The target was the HTH-type transcriptional regulator immR, from Blautia.

Its sequence: MGNRLRILRKTRNLTQEVVSSELGISQQTLSRCEIDITTLQIDLLYKIAQYYNVSTDYILGLSDNKWTTEQNILVNQFFLKYQDIFEAFEALDDYDKELIRGLIAQMKKIKNERY

The starting binder, a nanobody, with residues numbered sequentially along each chain: QVQLVQSGGGLVQAGGSLRLSCAASVRIFRFFQFGWYRQAPGKQRELVADINLVGSTKYADSGKGRFTISRDNAKNTVYLQMNRLKPEDTAVYYCHAELGFNLDANAWGQGTQVTVSS

Predicted complex (target, then binder):
């Protein structure tokens, strides 16, 4: 549970000293929260979520999805924009899916070479 | 696997400007969030700026008002525009990429030296 805060910090290659300073708390306070998330006050939870740019649900262990509601809305809108392509692709067998993936990759390579 | 290639650093006089670039080799670039971090000699790495997939940005106080992070989803590239540079901005700058639902989908750029002479 509190392990998620440690993972978020370590994947960004930050020390507890730097993070606690940025959050305006003691290193001891951050260390406690990284061990036991239930020691976390709501105002600090808000600051931590904003600092790492992840959802509070992820921090609290209620979801494995780090995306905030706004970010999920963007992702959903992107998939809805291309829903007909996704549905058509899903109807293909695995052989045809790999053929299409290869075509897209080649077209992307050609486009990058023209630029 | 995510590969990040940085460019744009160098030596500049105080008051000058630099633009750092970070080109990402990923299939789903638009869903990654990115950050710029820096590490000065003898100091710990610190966040400079980040940008999420909806384009929302955050800046450390040290660069607020002088630095601008941006992303170009068509070119798979993230930028850090640094204006009115100060000698204390001298550091190695690193870009970082992270995907919100897969902890293994993160990477660091190779680092770019920025040196600001007084």
């Amino acid at each position: 549970m509190g392990n998620r805060l440690r993972i978020l910090r370590k994947t960004r290659n930050l020390t507890q000293e730097v993070v606690s300073s940025e959050l305006g708390i003691s290193q001891q306070t951050l260390s406690r929260c990284e061990i036991d998330i239930t020691t976390l006050q709501i105002d600090l939870l808000y600051k931590i979520a904003q600092y790492y740019n992840v959802s509070t649900d992820y921090i609290l262990g209620l979801s494995d999805n780090k995306w905030t509601t706004e970010q999920n809305i963007l992702v959903n809108q992107f998939f809805l924009k291309y829903q007909d392509i996704f549905e058509a692709f899903e109807a293909l067998d695995d052989y045809d899916k790999e053929l299409i993936r290869g075509l897209i990759a080649q077209m992307k390579k050609i486009k990058n070479e023209r630029y | 696997q995510v590969q990040l290639v940085q460019s744009g650093g160098g030596l500049v006089q105080a008051g000058g400007s630099l633009r750092l670039s970070c080109a990402a080799s990923v299939r789903i670039f638009r869903f990654f969030q990115f950050g710029w971090y820096r590490q000065a000699p003898g100091k710990q790495r610190e966040l400079v700026a980040d940008i999420n997939l909806v384009g929302s940005t955050k800046y450390a106080d040290s660069g607020k008002g002088r630095f601008t992070i941006s992303r170009d989803n068509a070119k798979n590239t993230v930028y850090l525009q640094m204006n009115r540079l100060k000698p204390e901005d001298t550091a190695v700058y690193y870009c970082h990429a992270e995907l919100g639902f897969n902890l293994d989908a993160n990477a660091w750029g190779q680092g770019t030296q920025v040196t600001v002479s007084s």

Every structure here, and every gain, loss or lack of change, was computed rather than measured.

## Mutant 1: Q33E/L53Q

The first mutant combined Q33E in CDR1 with L53Q in CDR2, and the modelled interface deteriorated sharply. In the starting binder, Q33 lay against target N53, while L53 rested on target W67 and Q71. The mutant could not be placed reliably on the target, so we can only suspect the added charge, the loss of a hydrophobic side chain, or both. The starting design remained the incumbent, our best so far.

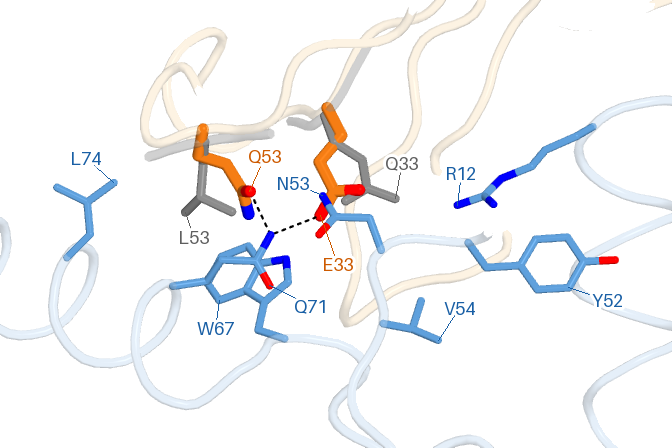
Q33E/L53Q near target N53, W67 and Q71, with old side chains in gray, new ones in orange and target residues in blue. In every panel, a dashed line is a polar contact in that particular model; some don't hold up in repeat predictions, and the text doesn't count them.

## Mutant 2: Q33N

With Q33N alone, the modelled interface improved. Asparagine kept the amide of this CDR1 glutamine on a side chain one carbon shorter, and instead of leaning on target N53 it hydrogen-bonded to target Q71. Binder L53 also picked up contact with target V75. The shorter neutral group may simply have fitted this polar patch more comfortably. This mutant became the incumbent.

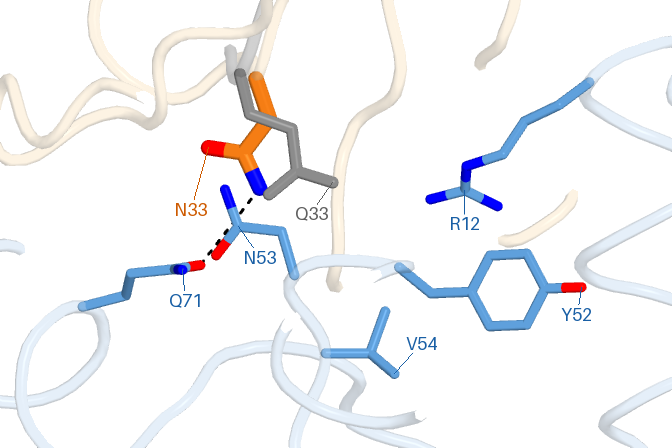
Q33N, with target N53 and Q71.

## Mutant 3: V54M

Next came V54M in CDR2, which made the modelled interface deteriorate. Methionine touched the same helical target residues as valine had: E70, Q71 and L74. But notice the neighbours. Binder N33 lost its hydrogen bond to target Q71, binder N52 its packing against target N53, and binder L53 its contact with target V75. The longer side chain perhaps nudged them out of place, and valine stayed.

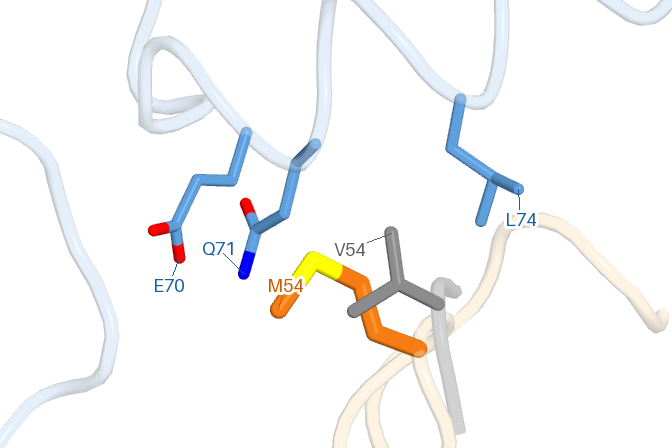
V54M beside target E70, Q71 and L74.

## Mutant 4: S56H/E98L

Pairing S56H in CDR2 with E98L in CDR3 led the modelled interface to deteriorate. Histidine made a hydrogen bond to target E70, which serine had only grazed. Leucine, however, exchanged the salt bridges from E98 to target R12 and K66 for packing against target T11, and the contacts gained with Q33N disappeared. The lost charge pairing plausibly outweighed the gains, although the substitutions were not tested separately. Neither was kept.

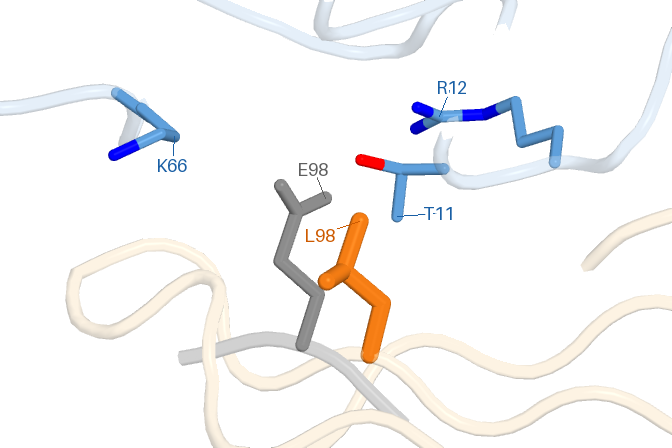
E98L among target T11, R12 and K66.

## Mutant 5: N52T/L103D

N52T in CDR2 arrived with L103D in CDR3, and the modelled interface improved. Threonine still lay against target N53 but lacked the asparagine's hydrogen bond to it. Binder D50 and K58 now bonded to that residue instead, and K58 also reached the backbone of target Q50.

There were losses too. D103 had no stable partner where leucine had touched target Y58 and K66, and the contacts gained with Q33N vanished again. The rearranged polar network may have more than compensated, though we cannot credit either substitution alone. The incumbent now carried Q33N/N52T/L103D.

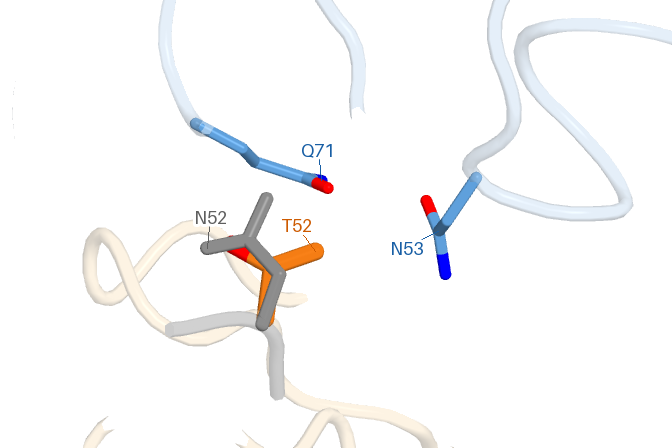
N52T, with target N53 and Q71.

## Mutant 6: D50L/G100L

Under D50L/G100L, in CDR2 and CDR3 respectively, the modelled interface deteriorated severely. Binder D50 had hydrogen-bonded to target N53, and binder G100 had bonded backbone to backbone with target K66. No trustworthy arrangement emerged for the mutant, which was dropped. A leucine side chain could not supply the aspartate's bond, and it may also have obstructed the close approach that glycine allowed.

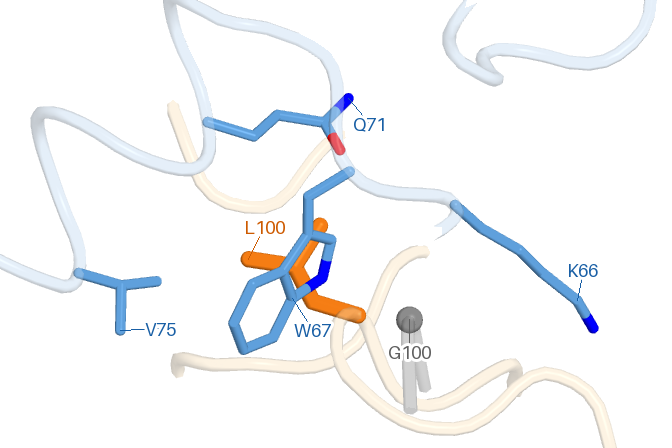
G100L laid onto the earlier design's pose, near target K66, W67, Q71 and V75.

## Mutant 7: L53N/G100Y

L53N in CDR2 and G100Y in CDR3 together brought a large deterioration in the modelled interface. The new asparagine hydrogen-bonded to target Q71 but gave up leucine's contact with target W67. Tyrosine looked busy on the target, bonding to R12 and the backbone of Y52 and N53, and pressing against V54, K66 and W67.

Yet the backbone bond and the E98 salt bridge to target K66 were gone, as were the contacts of binder R30 with target F78 and binder F31 with target F79. The new contacts apparently came at the expense of more valuable ones, and the incumbent stood.

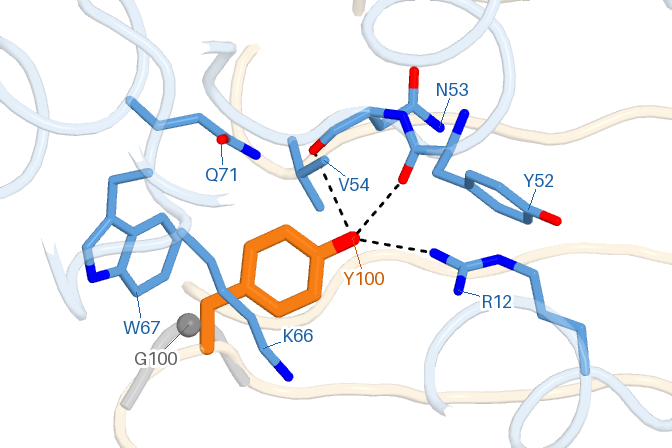
G100Y among target R12, Y52, N53, K66 and W67.

## Mutant 8: R30S/D50E

When R30S in CDR1 was joined by D50E in CDR2, the modelled interface deteriorated markedly. Serine lost the arginine's packing against target F78. Glutamate kept the aspartate's charge but only skimmed the target, without the hydrogen bond to its N53, and binder K58 lost its packing against target Y51 and its bond to target N53. Length may therefore matter at position 50, although R30S could share the blame. Both were discarded.

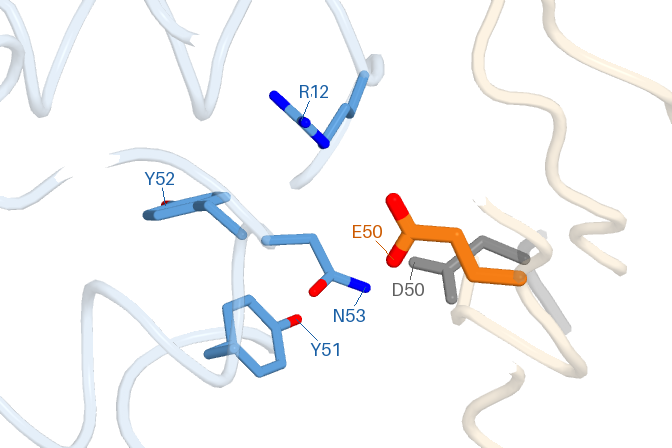
D50E near target R12, Y51, Y52 and N53.

## Mutant 9: V54W/K58T

V54W/K58T changed CDR2 twice, and the modelled interface deteriorated steeply. In the incumbent, V54 nestled against target E70, Q71 and L74, while K58 bonded to target N53 and the nearby backbone. Tryptophan may have been too bulky for the first site, or threonine too short for the second. With no dependable placement of the mutant, those remained guesses, and neither substitution went forward.

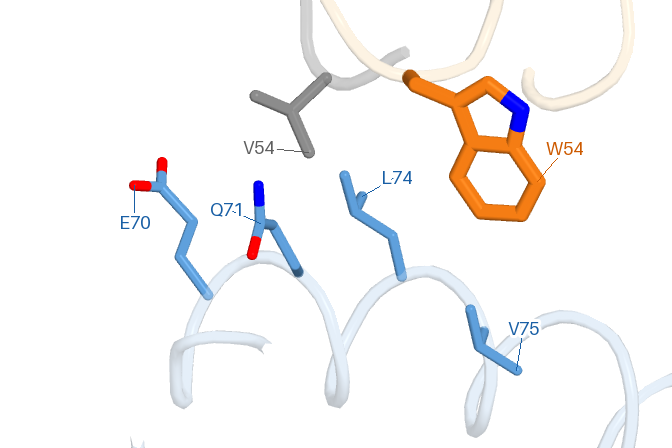
V54W, with target E70, Q71, L74 and V75.

## Mutant 10: R30I/F31W

Over in CDR1, R30I/F31W caused the modelled interface to deteriorate. Isoleucine preserved the arginine's contact with target F78. Tryptophan kept target V75 and F78 but missed W67 and F79, which phenylalanine had also reached. So the larger ring touched less of this hydrophobic patch, suggesting a poorer fit, though a cost from R30I could not be excluded. The incumbent was retained.

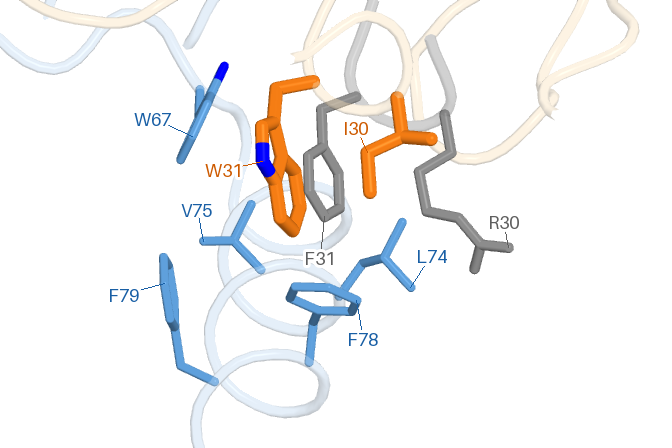
R30I/F31W beside target W67, V75, F78 and F79.

## Mutant 11: V54G/E98Q

With V54G in CDR2 and E98Q in CDR3, the modelled interface deteriorated. Glycine left only a glancing contact with target L74 in place of valine's packing, although binder L53 gained target V75. Glutamine had roughly the shape of glutamate but no charge, and the salt bridges to target R12 and K66 faded to faint contacts. Either loss could explain the result, and the mutant was set aside.

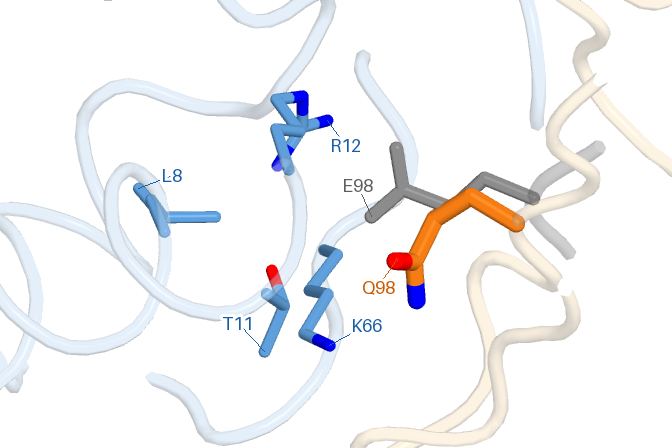
E98Q near target T11, R12 and K66.

## Mutant 12: K58S/N102F

K58S in CDR2 plus N102F in CDR3 produced a severe deterioration of the modelled interface. Binder N102 had held no lasting contact, whereas K58 had engaged target Q50, Y51 and N53. Serine presumably could not span that distance, but the mutant found no convincing position, and the phenylalanine's part was unknown. The incumbent kept both original residues.

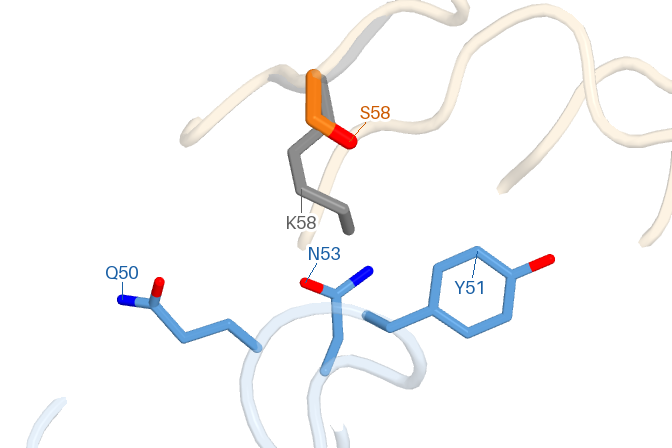
K58S laid onto the earlier design's pose, with target Q50, Y51 and N53.

## Mutant 13: N33D/F101P

After N33D in CDR1 and F101P in CDR3, the modelled interface deteriorated greatly. By now binder N33 only brushed target N53 and Q71, while F101 rested against target W67. The mutant's placement was too uncertain to read contacts from. Aspartate might have introduced an unwelcome charge, or proline might have distorted the loop beside binder G100. Neither was adopted.

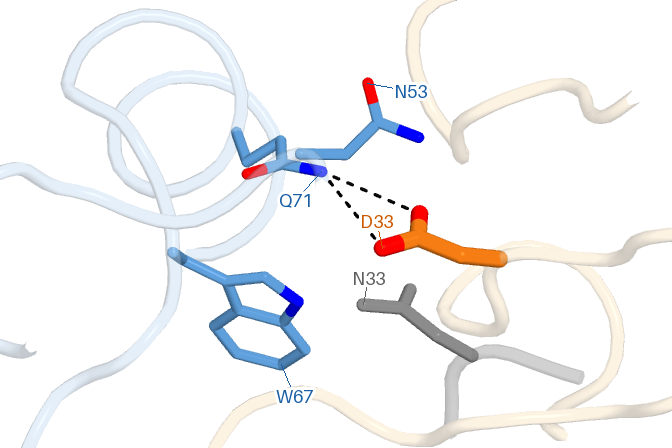
N33D near target N53, W67 and Q71.

## Mutant 14: G100A

G100A added just a methyl group to CDR3, and the modelled interface deteriorated sharply. Glycine had made the backbone hydrogen bond to target K66; with alanine, the binder could no longer be positioned reliably. Here there was no second substitution to blame. Taken with the leucine and tyrosine mutants, this suggested that the bond depended on glycine's small size or its unusual backbone freedom. Glycine stayed.

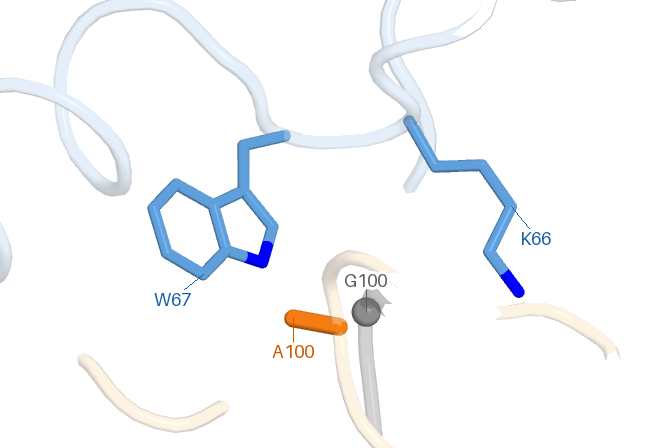
G100A beside target K66 and W67.

## Mutant 15: L99G/A105N

Also in CDR3, L99G/A105N improved the modelled interface. The direct contacts did not explain why: position 99 only grazed target K66 and W67 before and after, and position 105 had no consistent partner in either form. Binder F101 did gain contact with target N65, so the loop may have settled a little differently. Both substitutions joined the incumbent.

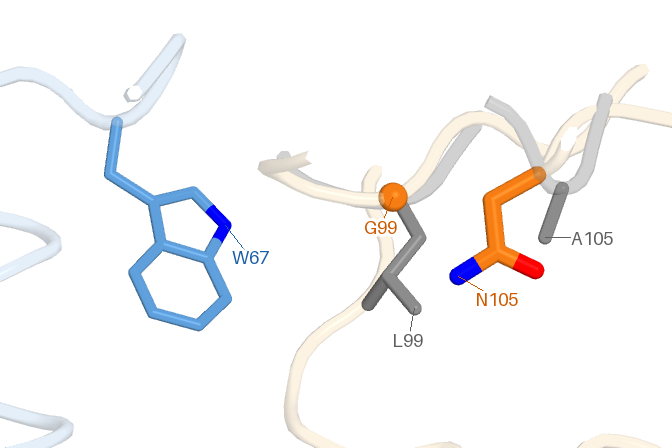
L99G/A105N, with target W67.

## Mutant 16: F101T/N106L

Another CDR3 pair, F101T/N106L, left the modelled interface essentially unchanged. Threonine surrendered the phenylalanine's packing against target N65 and W67 and merely skimmed target D64 and K66. Meanwhile leucine settled against target T11, which asparagine had hardly reached. A loss and a gain may have cancelled, or neither mattered much. The incumbent held its place.

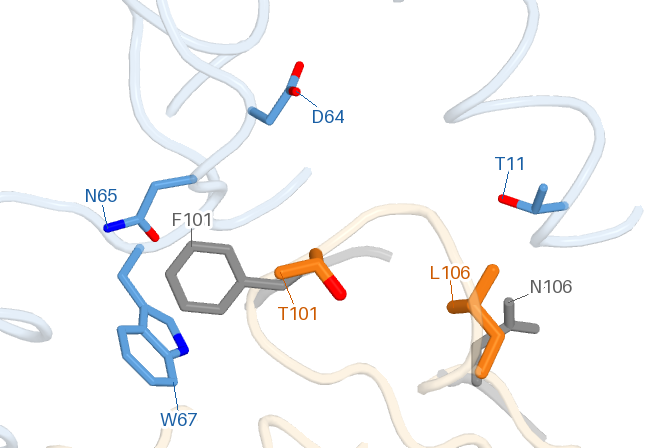
F101T/N106L near target T11, D64, N65 and W67.

## Mutant 17: D50K

Reversing a charge in CDR2 with D50K made the modelled interface deteriorate drastically. The new lysine lay against target N53 without the aspartate's hydrogen bond, and bonded instead to the backbone of target Q50 and Y51. That was the territory of binder K58, which lost its bonds to target Q50 and N53. Binder F31 also slipped off target F79. The lysines seem to have competed for one site, and aspartate was kept.

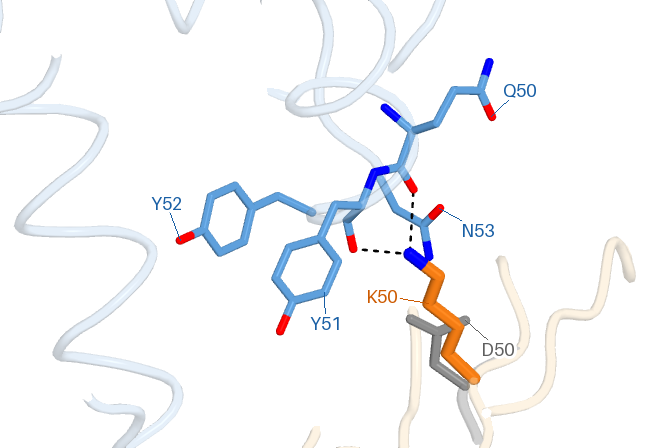
D50K among target Q50, Y51, Y52 and N53.

## Mutant 18: N33D/E98N

Combining N33D in CDR1 with E98N in CDR3 gave a large deterioration in the modelled interface. Position 33 remained in light contact with target N53 and Q71. Asparagine at 98 lost the salt bridges to target R12 and K66, while binder N106 gained packing against target T11. The missing charge pairing was a likely cause, but an acid at 33 may have contributed, and the mutant was rejected.

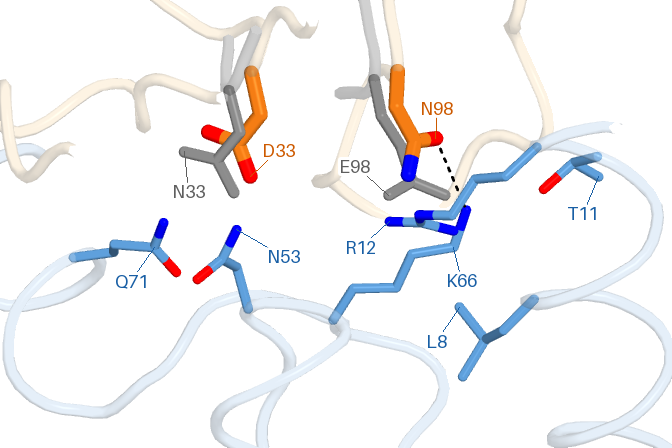
N33D/E98N, with target R12, N53, K66 and Q71.

## The final design

The best design overall was mutant 15, carrying Q33N/N52T/L99G/L103D/A105N.

Its sequence: QVQLVQSGGGLVQAGGSLRLSCAASVRIFRFFNFGWYRQAPGKQRELVADITLVGSTKYADSGKGRFTISRDNAKNTVYLQMNRLKPEDTAVYYCHAEGGFNDDNNAWGQGTQVTVSS

Its modelled interface had improved greatly over the start, although confidence in that predicted interface was only moderate. In this model binder D103, initially without a partner, hydrogen-bonded to target Y58.

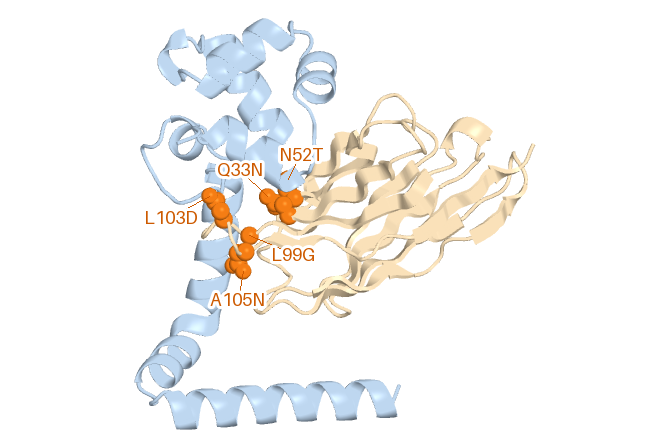
The whole final complex, with the target in pale blue, the binder in pale orange and side chains that differ from the start as orange spheres.

So what did this target want? In CDR3, the predictions favored glycine at 100, bonded to the backbone of target K66, and glutamate at 98, paired with target R12 and K66. In CDR2, they favored a short acid at 50 and a long lysine at 58, both bonding to target N53, with threonine alongside at 52. At 33, they preferred the small, neutral asparagine.

For the target surface running from W67 to F79, they favored phenylalanine at binder position 31, leucine at 53 and a compact valine at 54, with binder R30 against target F78. The binder's framework residues Y37, Q44, R45 and W108, along with H96 in CDR3, met the target between T11 and V18, but were never varied.

The clearest things to avoid, each tested alone, were even a methyl group at 100, lysine at 50 and, less severely, methionine at 54. Paired substitutions argued more tentatively against neutralizing 98, shortening 58, putting an acid at 33 or making 53 polar. The predictions left more freedom at CDR3 positions 99, 103 and 105, in designs that kept the backbone bond and salt bridges nearby intact.